The binder covered a patch on a vertebrate protein kinase domain, formed by the largely nonpolar face of a helix, the loop following it and the edge of some neighboring strands. The starting design was a helical minibinder of 77 residues. All structures and effects on binding here are a model's plausible estimates, not measurements.

Target sequence: MPFGCISVRNEKTYNCFSDITDKYEIGQLLCAKEFCEICLAREMQTDRVYVCKKFLKKDGRKVRRAAKNEIMILKMVNHPNILQLIDTFETKKEFYIIQELATGRRCI

Starting binder: DEEDDEVLRTAIQIAISLIATGLAGEEGYEEWKKKAKEFSEKQKEKIKKVLEEFREEAEEKSKEFAKAFEKLIKMLQ

Predicted complex (target, then binder):
Amino acid sequence: MPFGCISVRNEKTYNCFSDITDKYEIGQLLCAKEFCEICLAREMQTDRVYVCKKFLKKDGRKVRRAAKNEIMILKMVNHPNILQLIDTFETKKEFYIIQELATGRRCI
Amino acid sequence: DEEDDEVLRTAIQIAISLIATGLAGEEGYEEWKKKAKEFSEKQKEKIKKVLEEFREEAEEKSKEFAKAFEKLIKMLQ
């Protein structure tokens, strides 16, 4: 059920969940960590592959804080060897972080 | 070289993740301490330099993040 993807524009926020599936094809789970799940995301327009970190809000306050902290840090710092922050999304249930792959593209 | 760049990128992502998750307690620092032993002195210097830049950038916005970066830098000896 869509619930407010057309939210107030001046919410400096994350795209809603429907926006992520409009832009990315989310791949299988690569690994589950204490705070998030890691999977691949293929940007459909460019066919480029990225890392997607999914944080479930239901997993608690620490998980929600970790997601917000990582987004803040990634927007705050800049260096050629940082995995570039590509996109972020927030739905009612989840945060998503899309980043460059650590070892480049694995699509050989 | 390319291997050192890969190590640097990995170390930086680990550092960011540790700070983000709030693993600034002793357990989080034990993981960083273990990873630090895997780095050569040359790699440690590269990592320290980047983390120091991040510490300075964070100081303008969050003392807590800046303090966390500083702590990770100190643990690289």

At the outset, the binder's first helix lay across target N69, E70, I73, L74, N81 and L83, while its third and fourth helices covered target M72, M76, V77 and H79. Each round mutated the best binder so far, the incumbent, which carried forward unchanged unless replaced.

## Round 1

For binding to the target, I16L with E57P was predicted to be harmful. In the first helix, L16 kept target I73 but exchanged L74 for I82. P57 lost glutamate's hydrogen bond to the target N78 backbone, and proline may also have strained the third helix.

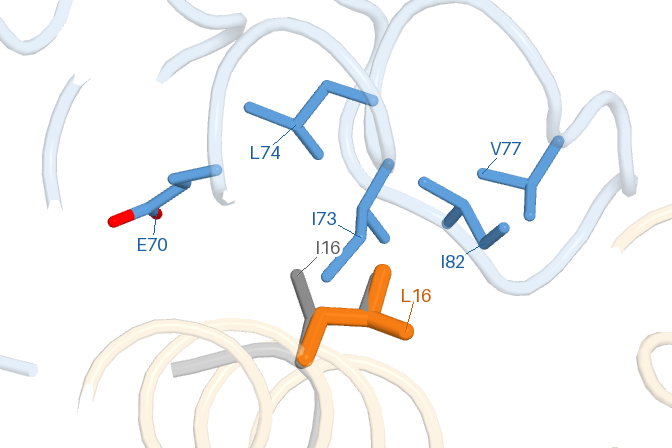
I16L near target I73, L74 and I82, with the old side chain gray, the new one orange and target residues blue. Each close-up shows one of several predicted models, with close polar atoms joined by dashes; the text goes by what most predictions agree on, which may be fewer bonds.

## Round 2

The A58K/F65K variant was predicted to bind far more weakly than the incumbent. Binder F65 had rested against target N69, M72, I73 and M76, and A58 had grazed M76. The model could no longer place the binder reliably, perhaps because charged lysines suited this nonpolar patch poorly.

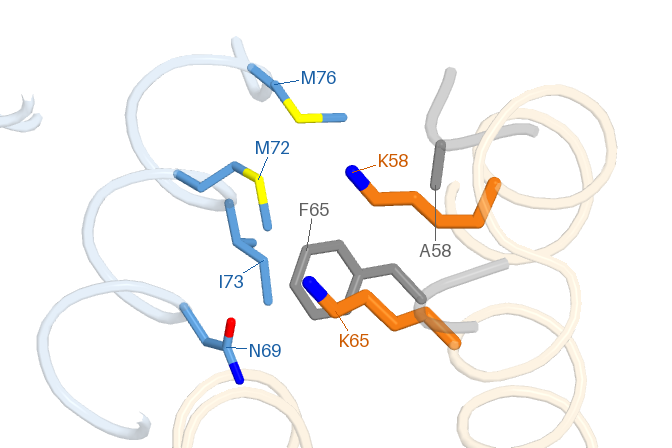
F65K and A58K with target N69, M72, I73 and M76.

## Round 3

With I19E and E57R installed, the binder was expected to prove inferior. E19 still touched target I73, though with a charged side chain, and R57 hydrogen-bonded to the backbone of target V77 and N78. Elsewhere, binder Q13 lost its bond to target E70 and binder K61 left target M76, possibly outweighing the gain.

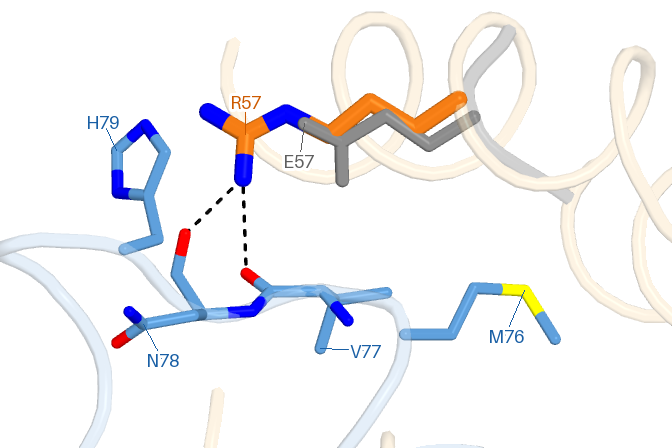
E57R beside target V77 and N78.

## Round 4

The computed effect of Q13N and I16V on binding was detrimental. Both shortened side chains in the first helix. N13 bonded to the backbone of target N81 and L83 in place of E70 and Q99, while V16 kept target I73 but lost L74. Their separate effects were unresolved.

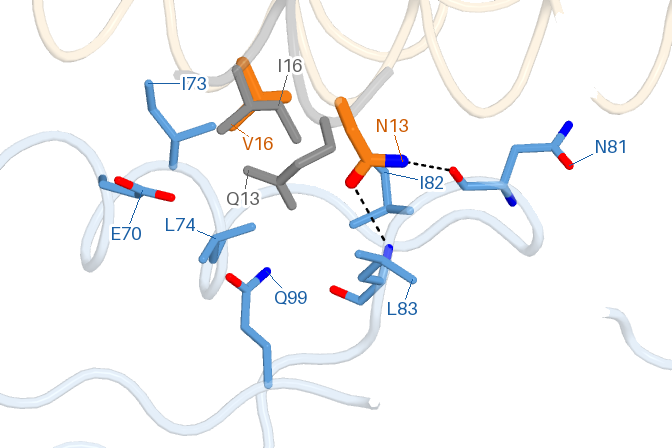
Q13N and I16V near target E70, I73, L74, L83 and Q99.

## Round 5

R9T with T21Q was predicted to benefit binding, and this variant became the incumbent. Where arginine had only leaned on target N81, the compact T9 hydrogen-bonded to it and also touched L83. Binder D5 gained a bond to N81 too, and Q13 switched from target E70 and Q99 to the L83 backbone. Q21 kept threonine's contact with target F35, so position 9 seemed the likelier contributor.

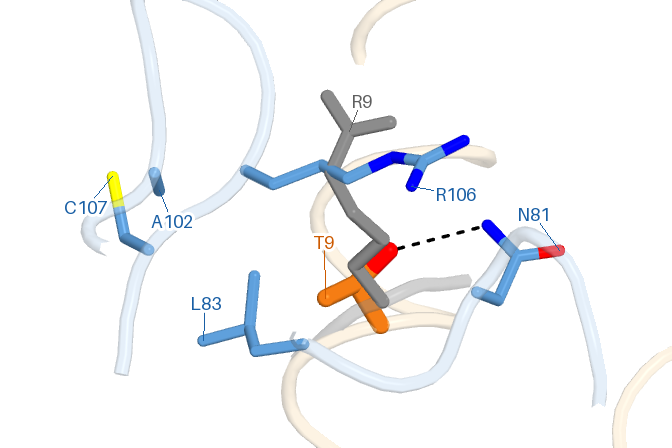
R9T beside target N81 and L83.

## Round 6

The T10M/Q13M variant was about level with the incumbent in predicted binding. M10 reached target R106, while M13 gave up the hydrogen bond to the target L83 backbone and nestled against I82, L83 and I108. Added nonpolar contact may have offset the lost bond.

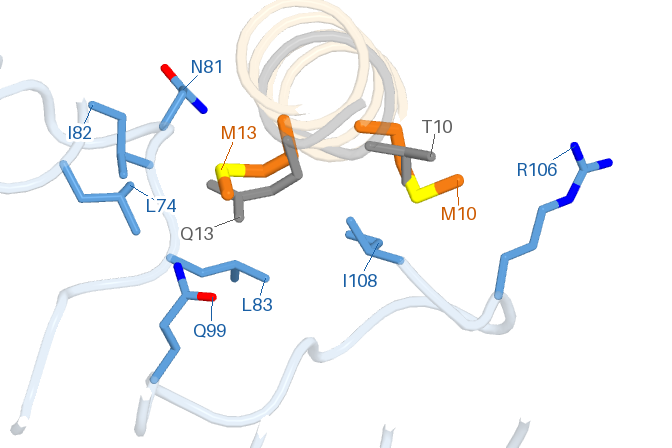
Q13M and T10M near target I82, L83, R106 and I108.

## Round 7

Carrying D5Q and S17H, the binder was modelled as inferior. Q5 preserved the hydrogen bond to target N81. Binder S17, however, had bonded to target E70, which the bulkier histidine only brushed, a plausible source of the decline.

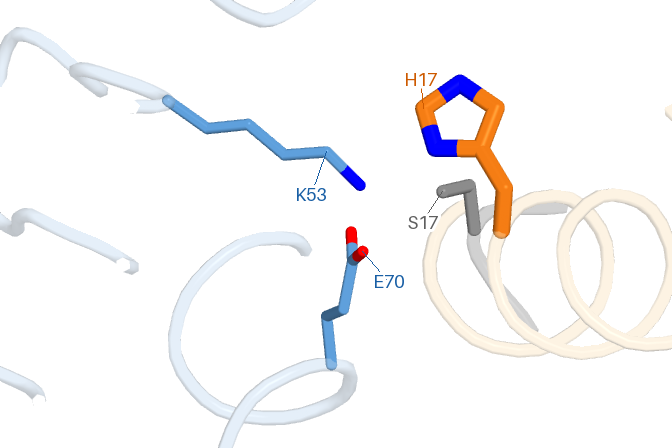
S17H near target K53 and E70.

## Round 8

The predicted effect of A20I, E26V and F54V was unfavorable. Binder A20 had sat against target A66, N69 and E70, with a backbone hydrogen bond to N69. I20 lost that bond and reached target I73, while binder I16 lost I73 and L74, suggesting crowding. V26, in a loop, picked up target F35, and V54 kept phenylalanine's partners, target V77, H79 and I82.

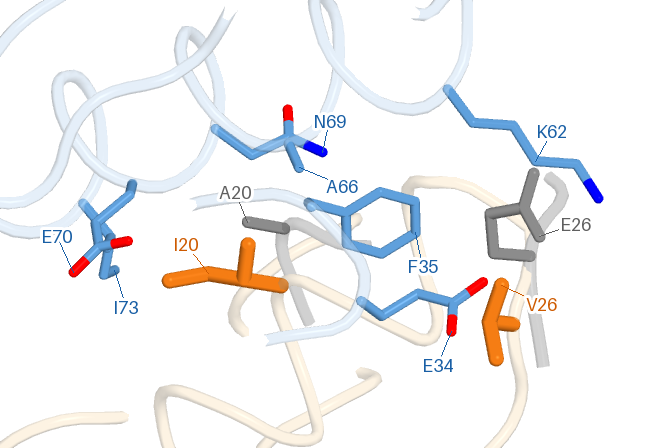
A20I and E26V near target F35, A66, N69 and I73.

## Round 9

For binding, T9K with A68V was predicted to be very harmful. K9 still touched target N81 but lost threonine's hydrogen bond and its L83 contact, and the bonds from binder D5 to N81 and Q13 to L83 disappeared. This largely undid the rearrangement of round 5. Position 68 made no lasting target contact, though valine could have affected the fold.

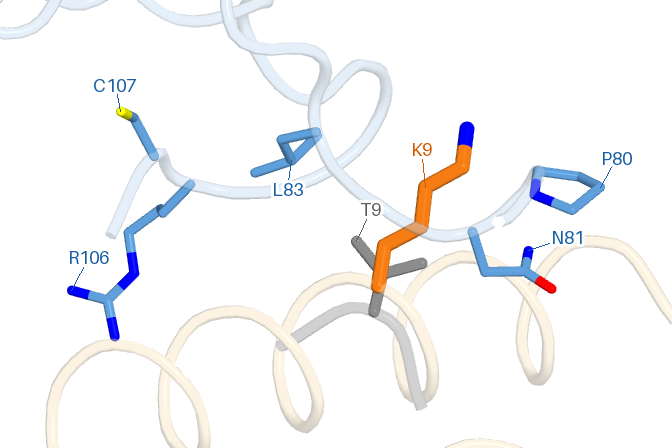
T9K beside target N81 and L83.

## Round 10

The I19E/Q21L/F65W variant was computed to bind much like the incumbent. Each new residue kept its predecessor's target partners: I73 for E19, F35 for L21, and N69, M72, I73 and M76 for W65. Another large aromatic side chain apparently served at position 65.

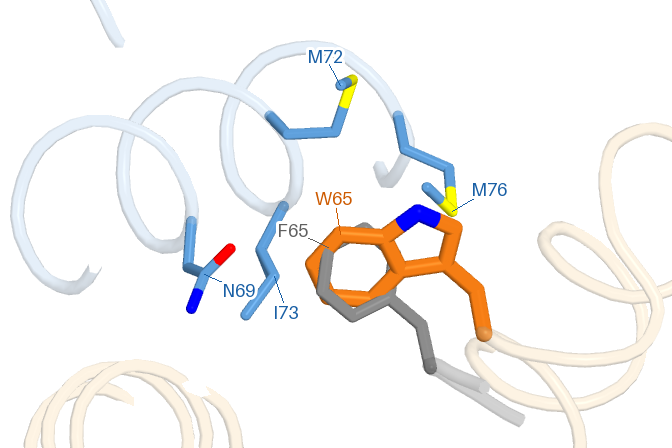
F65W against target N69, M72, I73 and M76.

## Round 11

With A20P and S62T installed, the binder was expected to be weaker. P20 lost the backbone bond to target N69, and binder S17 lost its bond to target E70, perhaps because proline distorted the first helix. T62, like serine, only skimmed target M76.

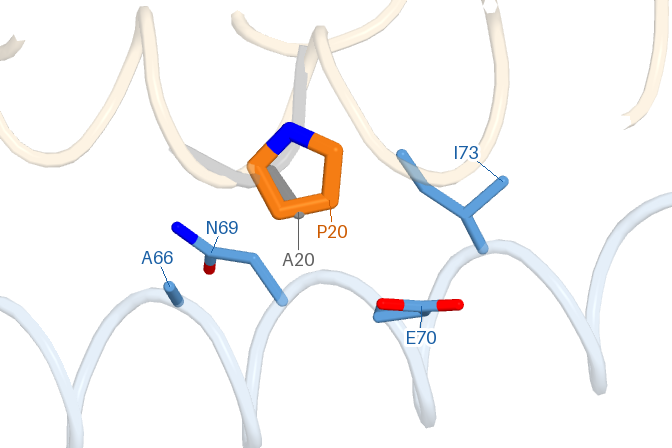
A20P beside target A66, N69, E70 and I73.

## Round 12

The modelled effect of A20W, F54I and S62W was strongly detrimental. W20 left target N69, reached F35 and bonded to E70, while binder Q13, I16 and S17 all lost interactions, as though the bulky ring had displaced their helix. I54 retained its target partners, and W62 settled on target M72 and M76 without rescuing the design.

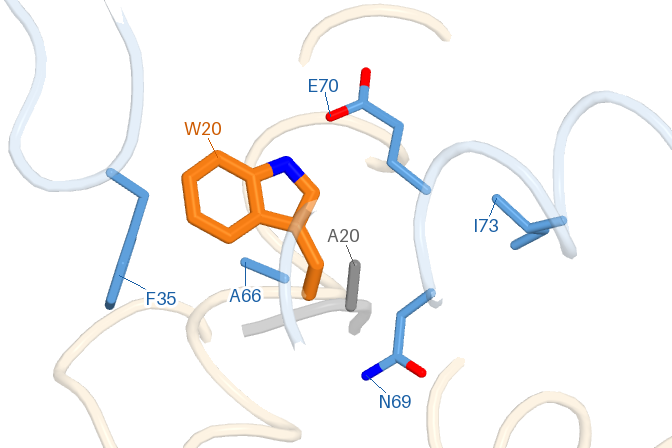
A20W among target F35, A66, N69 and E70.

## Round 13

Together, A20T, A58G and F65V were predicted to harm binding greatly. T20 lost target N69, and the small V65 kept only target I73, leaving M72 and M76 less covered. G58 remained at the fringe of M76 and may have loosened its helix. Any of these could have contributed.

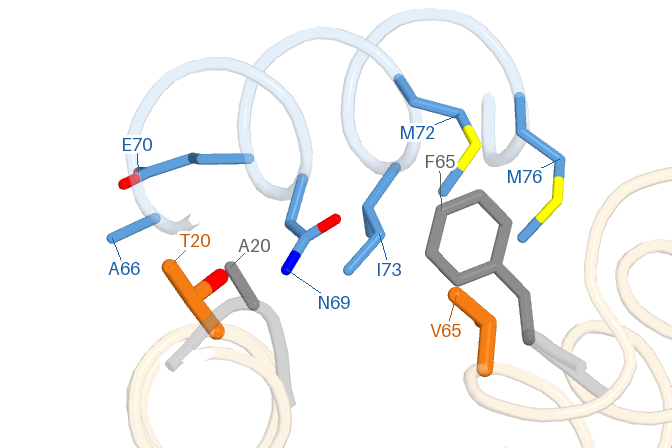
A20T and F65V near target N69, M72, I73 and M76.

## Round 14

The S17E/A58V variant was a stronger predicted binder than the incumbent and replaced it. E17 traded serine's bond to target E70 for salt bridges with target K33 and K53, whose positive charges presumably offset the like charge of E70 nearby. V58 made real contact with target M76, which alanine had only grazed. Either change, or both, could have helped.

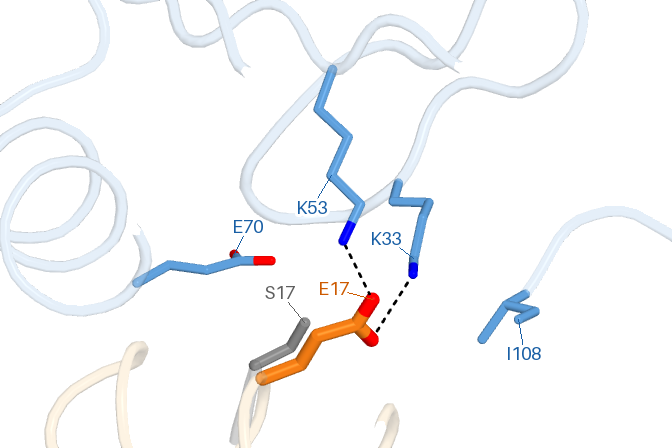
S17E among target K33, K53 and E70.

## Round 15

With I16V, F39W and E57M installed, the binder was predicted to be superior and became the incumbent. V16 held both target I73 and L74, unlike in round 4, and neighboring binder I12 engaged target I82. M57 replaced the bond to the target N78 backbone with nonpolar contact on V77. W39 stayed off the interface, and no single mutation could be credited.

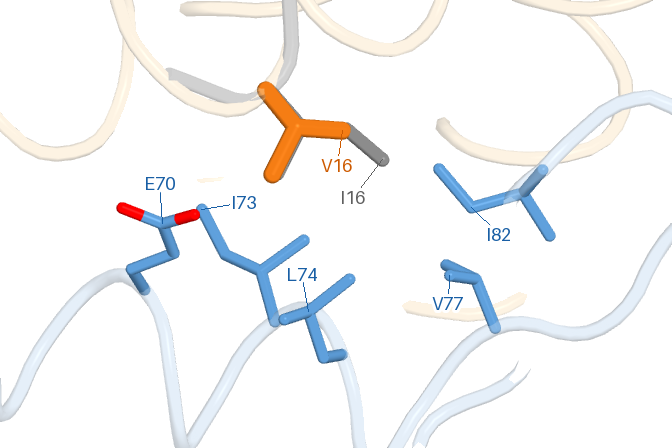
I16V near target I73, L74 and I82.

## Round 16

The computed effect of E17W and V58Q was severely unfavorable. W17 lay against target K33 and C36 but forfeited the salt bridges, and Q58 set a polar amide against target M76. Binder E26 also lost target F35 and its salt bridge with K62. Losing charge pairing probably mattered.

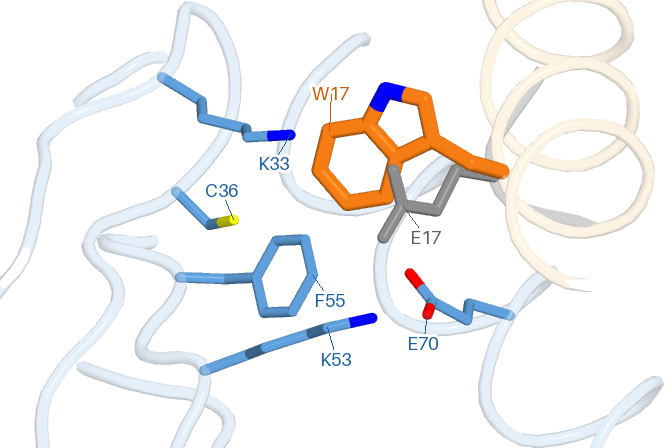
E17W near target K33, C36 and K53.

## Round 17

For binding, D1S, T10E and I12A were together predicted to be inconsequential, so the incumbent stood. Neither S1 nor E10 held a steady target contact, and their predecessors had offered little. A12 retained target I82 despite its smaller size and added N81.

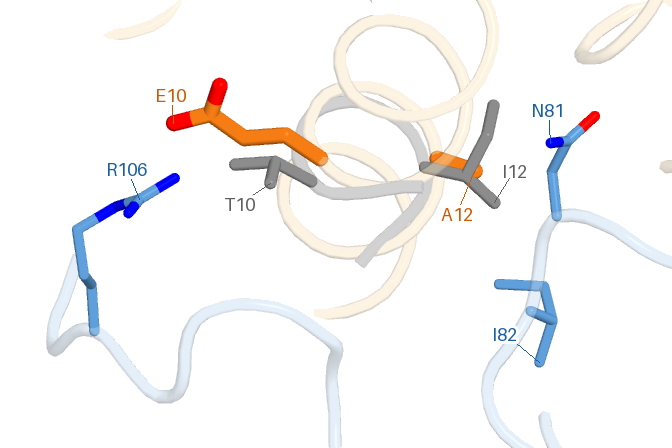
I12A and T10E near target N81, I82 and R106.

## What the target favored

The best design came from round 15 and carried R9T, I16V, S17E, T21Q, F39W, E57M and A58V. It was predicted to bind far better than the start, with a confidently modelled interface.

Final binder: DEEDDEVLTTAIQIAVELIAQGLAGEEGYEEWKKKAKEWSEKQKEKIKKVLEEFREMVEEKSKEFAKAFEKLIKMLQ

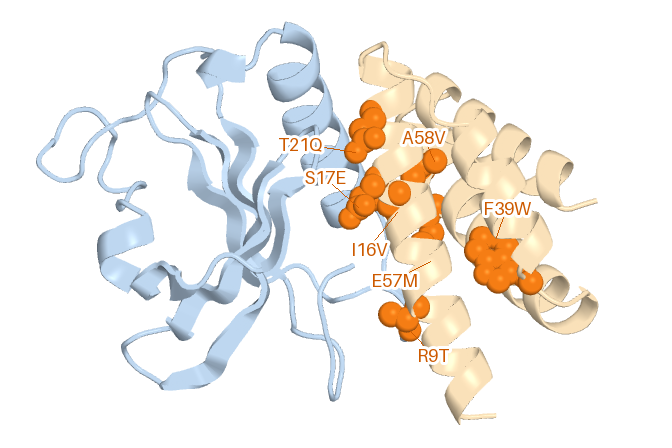
The final complex, with the target pale blue, the binder pale orange and side chains that differ from the start as orange spheres.

Although mutations were always tested in groups, the predictions favored nonpolar cover for target M72, I73, L74, M76, V77 and I82. This came from a large aromatic at binder position 65, phenylalanine at 54, valine at 16 and 58, and methionine at 57. Alanine was preferred at 20, close against the target helix.

Around that core, they favored matched polar groups: threonine at binder position 9 and a hydrogen-bonding residue at 5 for target N81, glutamine at 13 for target L83 and Q99 (with methionine apparently tolerated), and glutamate at 17 for target K33 and K53.

The predictions argued against proline in the contacting helices, anything larger than alanine at binder position 20, long basic residues at 9, rings at 17, polar residues at 58, and small or charged ones at 65.